# Minibinder variants against a Grimontia NIPSNAP domain-containing protein

The target was a NIPSNAP domain-containing protein from Grimontia.

Target sequence: MISMHGLYELKPEQDQSEFEQAFTAYAKQLYDMGLNIGWQSFSRRPHPGYNLAPPDQEGLVAMFFEDDEQANRCWDVVSADEEPIASLHRGVNQKVTNISFFYSDVNTHNV

Starting binder sequence: SIESAKELEKQFFILRTILENQIHIKPEDKERLGRVLEDGRLEASDLIREAEETGRVDEERIERLKEQVRKAGARLEELIAQ

Here is the predicted structure of the unmutated complex.
């Protein structure tokens, strides 16, 4: 299982809840097209030690893929910029001002 | 190759995505560069479609687009640094 994470900063006028709704609509449309296997959004909680992240990237989302082939198909579809993905992606992207992506293997450790 | 056209489509798309995130770039500069990036993405998309239909890729257009995306990327970095 592979993940793509987005670390982001909301634009000053943007509501976190509205962003999460937009990301859900975008990720769900891709899921319904067979282009991911799930997604997550993370709501920050106050903590004096576990919030030592860069102050300009307060938000985190993730999208999950079965393998590189699915991730590459997803990237092909998104970059083609056709409807309904074009409007959904724009709805997410317009809400953020600073975003970093990273692509990772997911290693699950049960305890 | 068709893979080069796909890579160009992605490069133009990501540069436009980054440009759209910026809140400190003058609207007229954003609009002008945005048109360049969208025109480049659309031409890359056309090359992909043509290659899928004909089995051939116009390598001269590929080379022009590579130069266009490089120049657009440099311009974007310039605008961000202002």
């Amino acid at each position: 299982m592979i993940s793509m994470h987005g670390l982001y900063e909301l634009k000053p006028e943007q509501d976190q809840s509205e962003f999460e709704q937009a990301f859900t609509a975008y990720a769900k449309q891709l899921y319904d097209m067979g282009l991911n296997i799930g997604w997550q959004s993370f709501s920050r909680r106050p903590h004096p030690g576990y919030n030592l992240a860069p102050p300009d990237q307060e938000g985190l989302v993730a999208m999950f893929f079965e393998d590189d082939e699915q991730a590459n198909r997803c990237w092909d579809v998104v970059s083609a910029d056709e409807e309904p993905i074009a409007s959904l992606h724009r709805g997410v992207n317009q809400k953020v001002t600073n975003i970093s992506f990273f692509y990772s293997d997911v290693n699950t450790h049960n305890v | 190759s068709i893979e080069s056209a796909k890579e160009l489509e992605k490069q133009f798309f990501i540069l436009r995505t980054i440009l759209e995130n910026q809140i400190h770039i003058k609207p007229e500069d954003k609009e002008r560069l945005g048109r360049v990036l969208e025109d480049g993405r659309l031409e890359a998309s056309d090359l992909i479609r043509e290659a899928e239909e004909t089995g051939r890729v116009d390598e001269e257009r590929i080379e022009r687009l590579k130069e266009q995306v490089r120049k657009a990327g440099a311009r974007l970095e310039e605008l961000i640094a202002q």

All structures and binding outcomes described here were predicted by computation, not measured.

## Helix 1 and the surface beneath it

The first step was N21S. In helix 1 of the binder, Asn21 hydrogen-bonded to the target's Asn93 side chain and the backbone of Asn93 and Val96, and met Thr97 through packing and a backbone hydrogen bond. With this mutation, predicted affinity decreased. The variant could not be placed reliably on the target, perhaps because serine was too short to span that network. The starting design remained the parent.

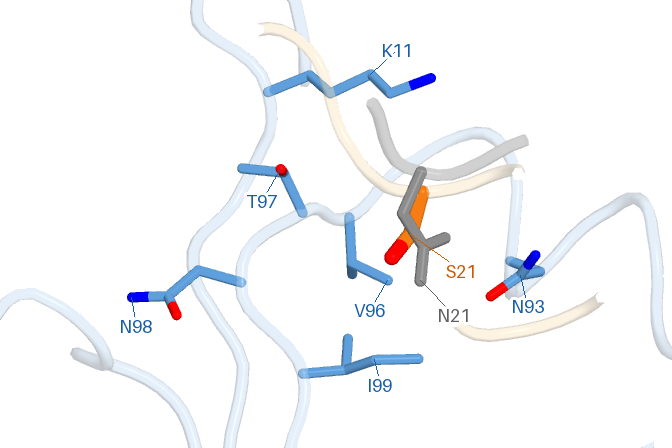
N21S, with the old side chain in gray, the new one in orange and target residues, including Asn93, Val96 and Thr97, in blue. Throughout, dashed lines are the polar contacts of just the one model drawn; the text counts only contacts that most of the models share.

I14V trimmed a helix 1 isoleucine that rested on the target's Trp75. The takeaway was a large improvement in predicted binding, and Val14 was carried forward. Valine still lay against Trp75, while the binder's Glu20 gained a salt bridge to target Arg90 and its Glu9 eased off target Ser79. The smaller side chain may have let the helix settle more comfortably.

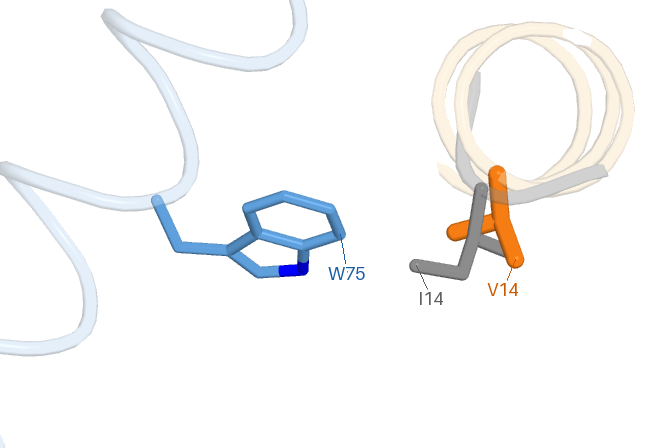
I14V beside the target's Trp75.

E9F replaced a helix 1 glutamate that now only grazed the target's Ser79 and Ala80. When it was introduced, the modelled complex was about as tight as before, and the parent was kept. Phe9 leaned on Ala80 and binder Ile23 reached target Thr97, but binder Lys10 lost its packing and Asn21 a hydrogen bond. These changes plausibly cancelled out.

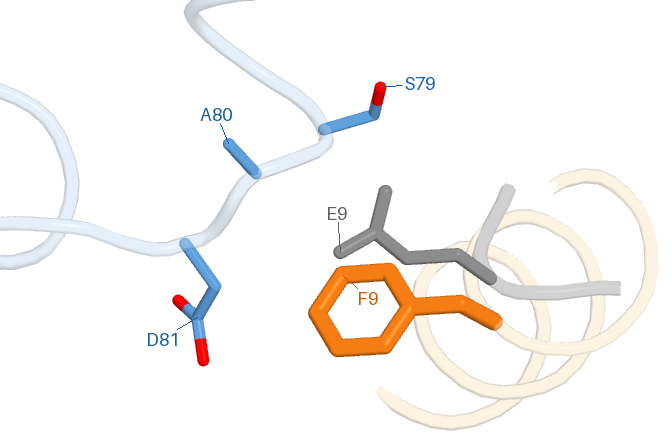
E9F with the target's Ser79, Ala80 and Asp81.

E20Q neutralized the helix 1 glutamate that paired with the target's Arg90 and made a backbone hydrogen bond to its Lys11. Recognition of the target was predicted to deteriorate sharply. Gln20 kept the Lys11 bond and added one to target Asn93, but the salt bridge disappeared and the binder shifted. Negative charge seemed to matter near these basic residues.

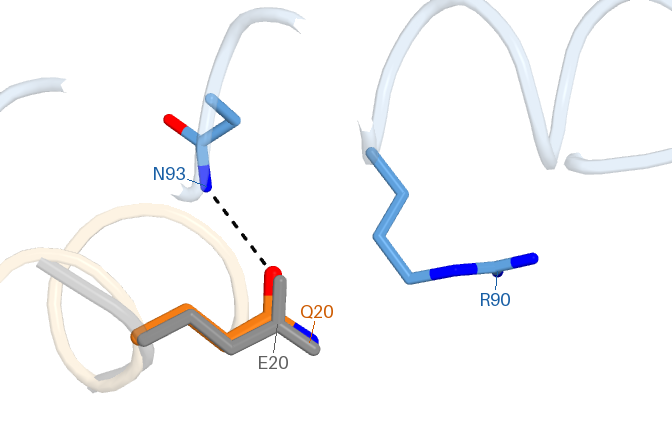
E20Q with the target's Arg90 and Asn93.

K10T shortened a helix 1 lysine that lay across the target's Trp75 and Asp76 and formed a salt bridge with the latter. This variant was dropped, as it was expected to bind far worse. No dependable binding mode emerged. Lysine's long stem is nonpolar, and a small, polar threonine probably could not cover the tryptophan as well.

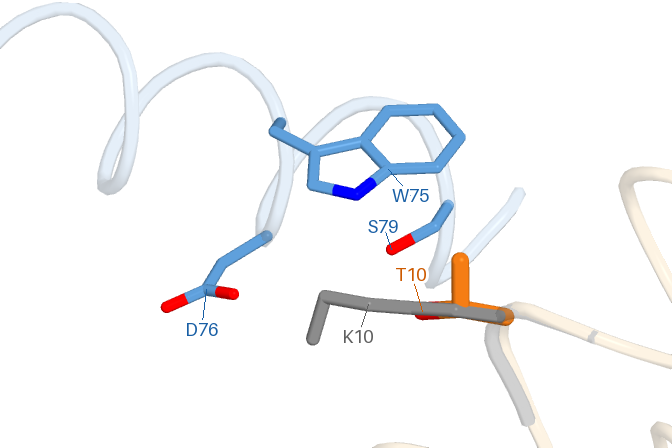
K10T superimposed on the parent's pose, with the target's Trp75, Asp76 and Ser79.

## The loop and the end of helix 1

I23A cut back an isoleucine in the binder's loop that nestled against the target's Lys11 and Pro12. With alanine there, computed affinity fell steeply. The binder's position became uncertain, suggesting that a lone methyl group gave this edge of the interface too little support.

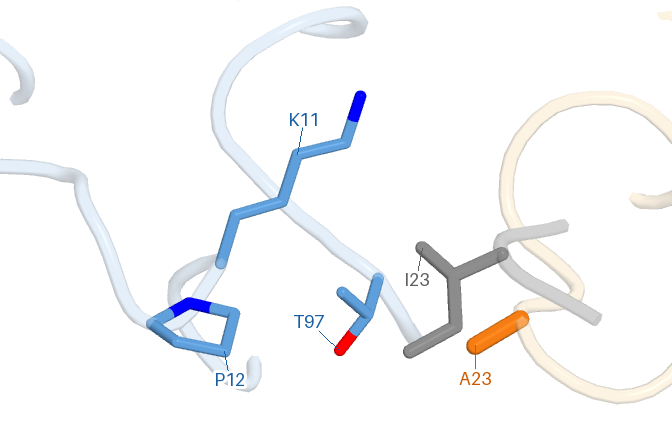
I23A with the target's Lys11, Pro12 and Thr97.

E20D kept the charge of the binder's Glu20, the partner of target Arg90, on a shorter side chain. The upshot was much poorer predicted binding. Asp20 retained the backbone hydrogen bond to target Lys11 but made no salt bridge. Taken with E20Q, this implied that the position needed reach as well as charge.

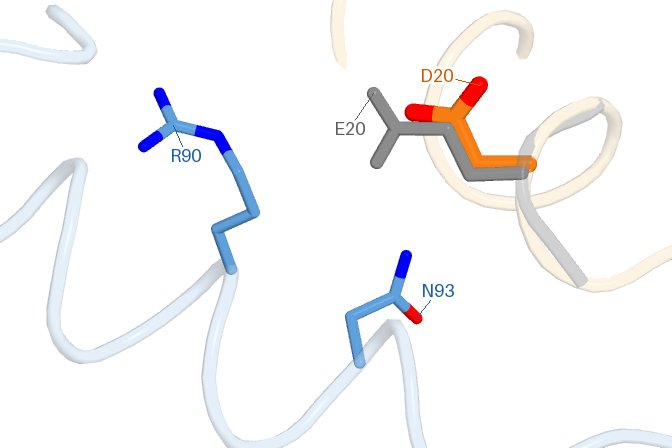
E20D with the target's Arg90 and Asn93.

N21S was then tried in the Val14 parent, where Asn21 still held its hydrogen bonds to the target's Asn93, Val96 and Thr97. When serine was introduced, the modelled complex was far weaker. Again there was no trustworthy placement, consistent with a need for the amide's reach and its ability to both donate and accept hydrogen bonds.

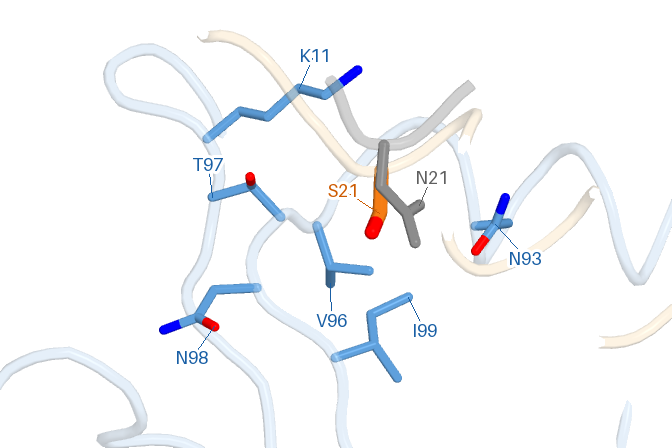
N21S in the Val14 background, with target residues including Asn93, Val96 and Thr97.

## Around the target's Ser79, Ala80 and Asp81

R41M altered helix 2, where Arg41 hydrogen-bonded to the backbone of target Ala80 and lay against Asp81 in a salt bridge. Recognition was predicted to suffer badly, and the variant had no well-defined position on the target. Methionine offers length without a charge or a hydrogen-bond donor, which likely made it a poor partner for this polar patch.

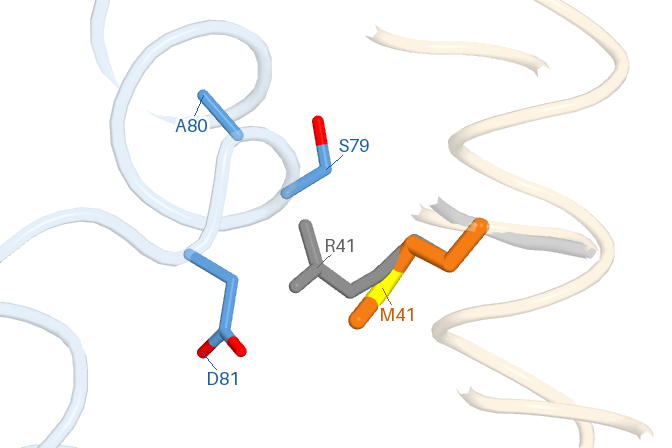
R41M superimposed on the parent's pose, with the target's Ser79, Ala80 and Asp81.

R16V removed a helix 1 arginine that also paired with the target's Asp81, though it sat near the like charge of target Arg90. The variant was set aside, with far worse binding predicted. Its docking was uncertain, but the attraction to Asp81 had presumably been worth more than any relief from repulsion.

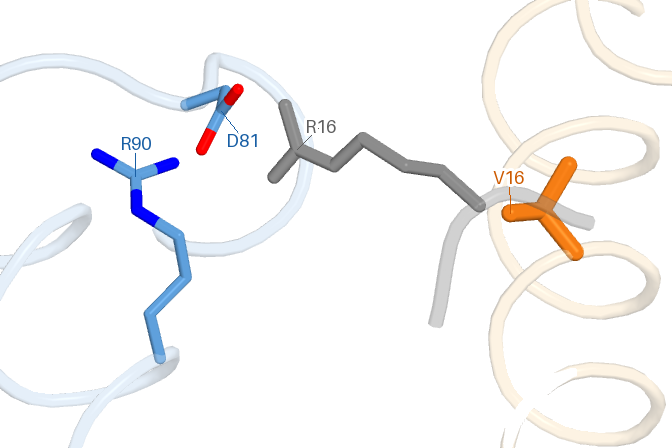
R16V with the target's Asp81 and Arg90.

R41K put a different cation in place of the helix 2 arginine that engaged the target's Ala80 and Asp81. Predicted affinity stayed about level, and the parent kept Arg41. Lysine preserved the bond to the Ala80 backbone and packed against both residues, though without the salt bridge. Set beside methionine, it suggested that a positively charged hydrogen-bond donor was enough.

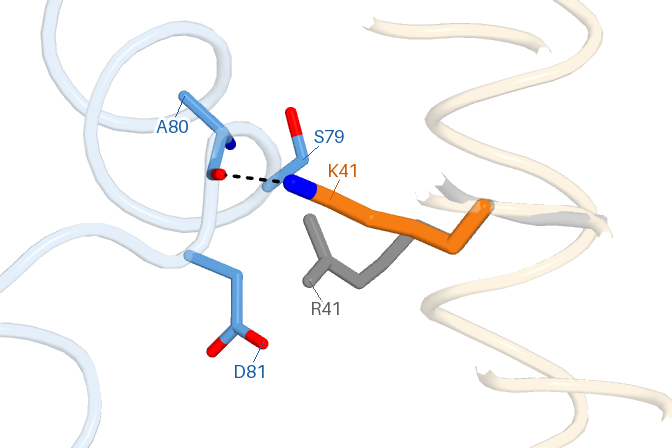
R41K with the target's Ser79, Ala80 and Asp81.

E9R reversed the charge of the binder's Glu9, which was still only brushing the target's Ser79 and Ala80. The takeaway was improved predicted binding, and I14V/E9R became the parent. Arg9 packed against both residues and hydrogen-bonded to the backbone of target Asp76, while binder Arg41 gained a bond to the Ser79 backbone. A long cation probably suited this acidic neighborhood well enough to outweigh hydrogen bonds lost at the binder's Glu20 and Asn21.

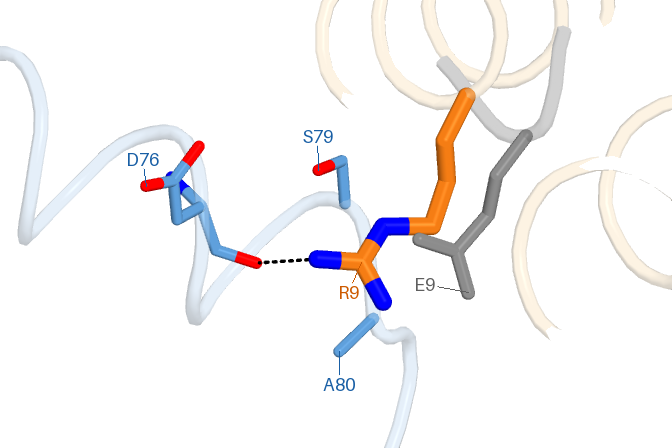
E9R with the target's Asp76, Ser79 and Ala80.

## From the target's Lys11 to its Trp75

I23D placed an acid in the binder's loop, where Ile23 rested on the target's Lys11. Once it was introduced, the complex was predicted to be weaker. That was despite a new salt bridge from Asp23 to Lys11, and new hydrogen bonds from binder Lys10 and Glu20 to target Asn72 and Asn93, respectively. As with alanine, losing nonpolar bulk against the lysine's stem may have been the cost.

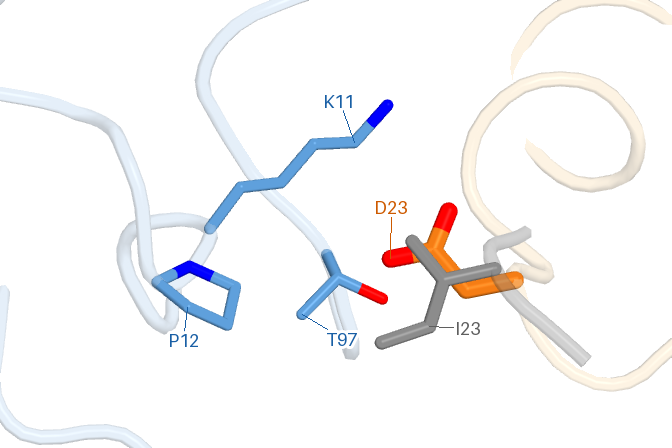
I23D with the target's Lys11, Pro12 and Thr97.

F13L exchanged the helix 1 phenylalanine that spread across the target's Trp75, Val78, Ser79, Asp81 and His89. Computed recognition of the target deteriorated greatly. Leucine reached only Val78 and Ser79, and binder Thr17 came away from His89. Contacts gained elsewhere apparently could not make up for the broad aromatic ring.

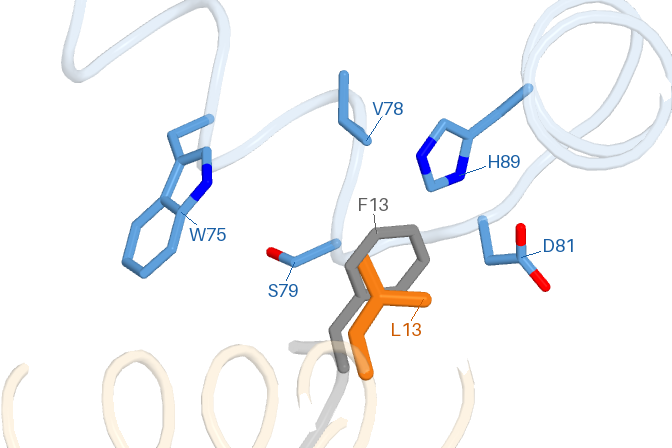
F13L among the target's Trp75, Val78, Ser79, Asp81 and His89.

K10I replaced the binder lysine that lay on the target's Trp75 and paired with its Asp76. This variant was a keeper, predicted to bind better, and I14V/E9R/K10I became the parent. Ile10 gave up Asp76 but stayed on Trp75, and binder Lys6 now touched Asp76. Isoleucine likely supplied the nonpolar bulk that threonine lacked, although threonine had been tried without Arg9, which may also have made the lysine's charge dispensable.

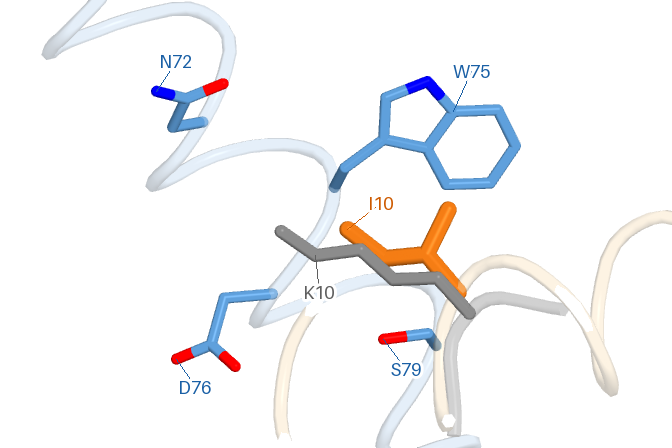
K10I with the target's Asn72, Trp75, Asp76 and Ser79.

## The polar side chains of helix 1

N21L put a similarly sized hydrocarbon in place of the binder's Asn21, which in this parent packed against the target's Asn93, Val96 and Thr97 and hydrogen-bonded to Asn93 and Thr97. With leucine, expected affinity dropped sharply. Only the Val96 contact survived, and the binder's Thr17 and Ile18 lost contacts too. Together with serine, this pointed to a need for both asparagine's size and its polarity.

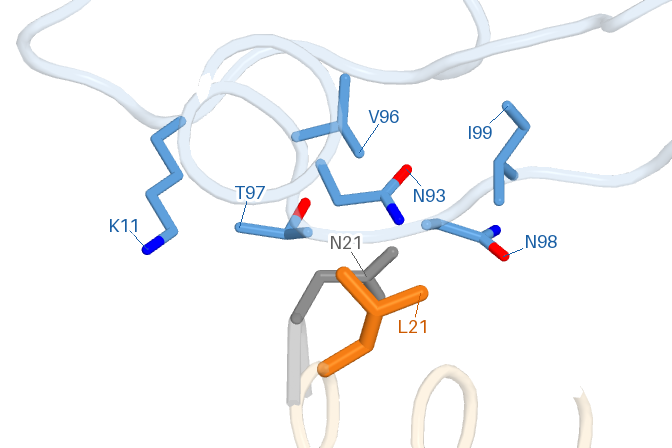
N21L with target residues including Asn93, Val96, Thr97 and Ile99.

R9M removed the charge of the binder's Arg9. By now that residue held target Asp76 through a salt bridge and a bond to its backbone, hydrogen-bonded to Ser79, and lay against Ser79 and Ala80. The upshot was a large loss of predicted binding. Methionine kept the packing but none of the polar links, and binder Lys6 left Asp76. As with phenylalanine, packing alone seemed unable to supply arginine's benefit.

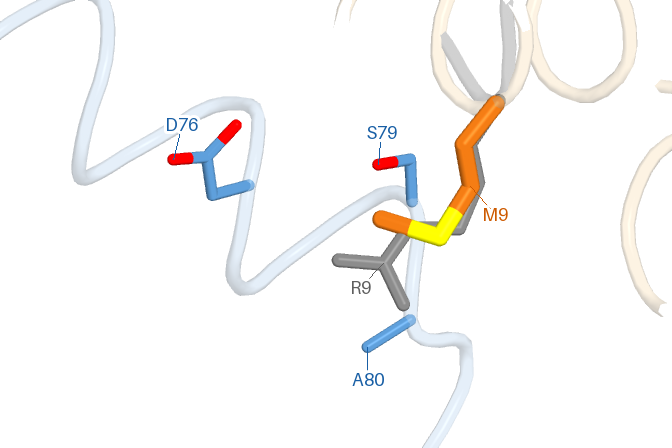
R9M with the target's Asp76, Ser79 and Ala80.

T17L enlarged a binder threonine that sat against the target's His89 and Asn93, with a backbone hydrogen bond to the latter. When leucine went in, the modelled complex was much weaker. It touched both residues but lost that bond, and the binder's Ile18, Asn21 and Ile23 lost packing partners, despite some new contacts nearby. The extra bulk may have disturbed the seating of this end of the helix.

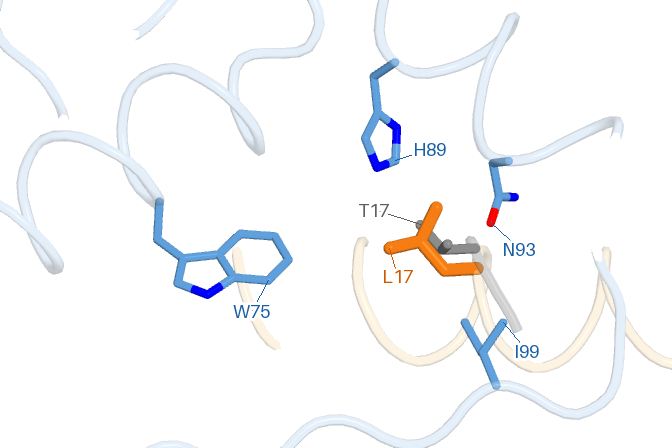
T17L with the target's Trp75, His89, Asn93 and Ile99.

E20R reversed the charge of the binder's Glu20, which in this parent only skimmed the target's Lys11 and Asn93. Recognition was predicted to worsen greatly. Arg20 was just as loosely engaged, and binder Asn21 lost its packing against Asn93, so the contacts explained little of so large an effect. Repulsion from the target's Lys11 and Arg90 was one possibility.

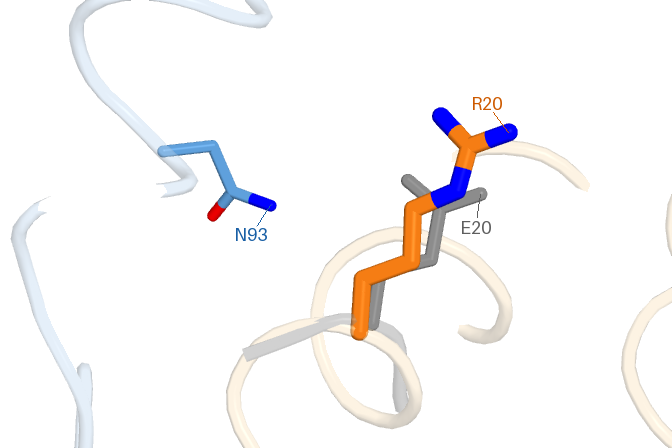
E20R beside the target's Asn93.

## The interface as a whole

The best design of the series was E9R/K10I/I14V, which was predicted to bind far better than the start and had a confidently modelled interface.

Final binder sequence: SIESAKELRIQFFVLRTILENQIHIKPEDKERLGRVLEDGRLEASDLIREAEETGRVDEERIERLKEQVRKAGARLEELIAQ

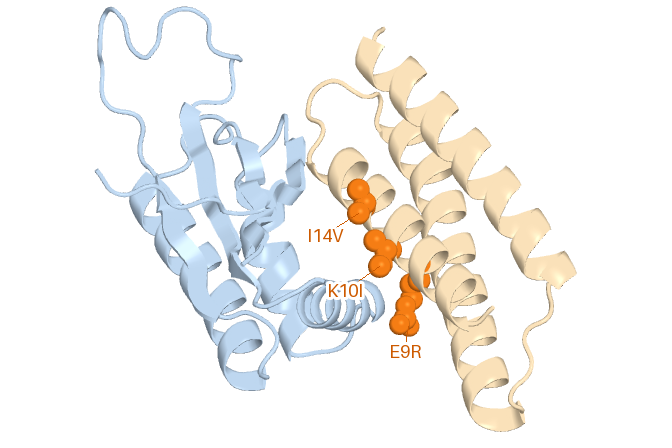
The final complex, with the target in pale blue, the binder in pale orange and the E9R/K10I/I14V side chains as orange spheres.

The predictions favored a nonpolar patch on helix 1 over the target's Trp75, built from a broad aromatic ring at binder position 13, isoleucine at 10 and the smaller valine at 14. Around the target's Asp76, Ser79, Ala80 and Asp81, they favored long, positively charged hydrogen-bond donors: arginine at binder positions 9 and 16, and arginine or lysine at 41. Toward the target's Asn93 and Lys11, they preferred a compact threonine at 17, a full-length glutamate at 20, the asparagine amide at 21 and a bulky hydrophobic residue at 23.

By the same predictions, the changes to avoid were nonpolar replacements for the binder's Arg9, Arg16, Thr17, Asn21 or Arg41, and side chains too small to keep the contacts at 10, 13, 21 or 23. An acid at 23 was also disfavored, as was shortening Glu20, neutralizing it or reversing its charge.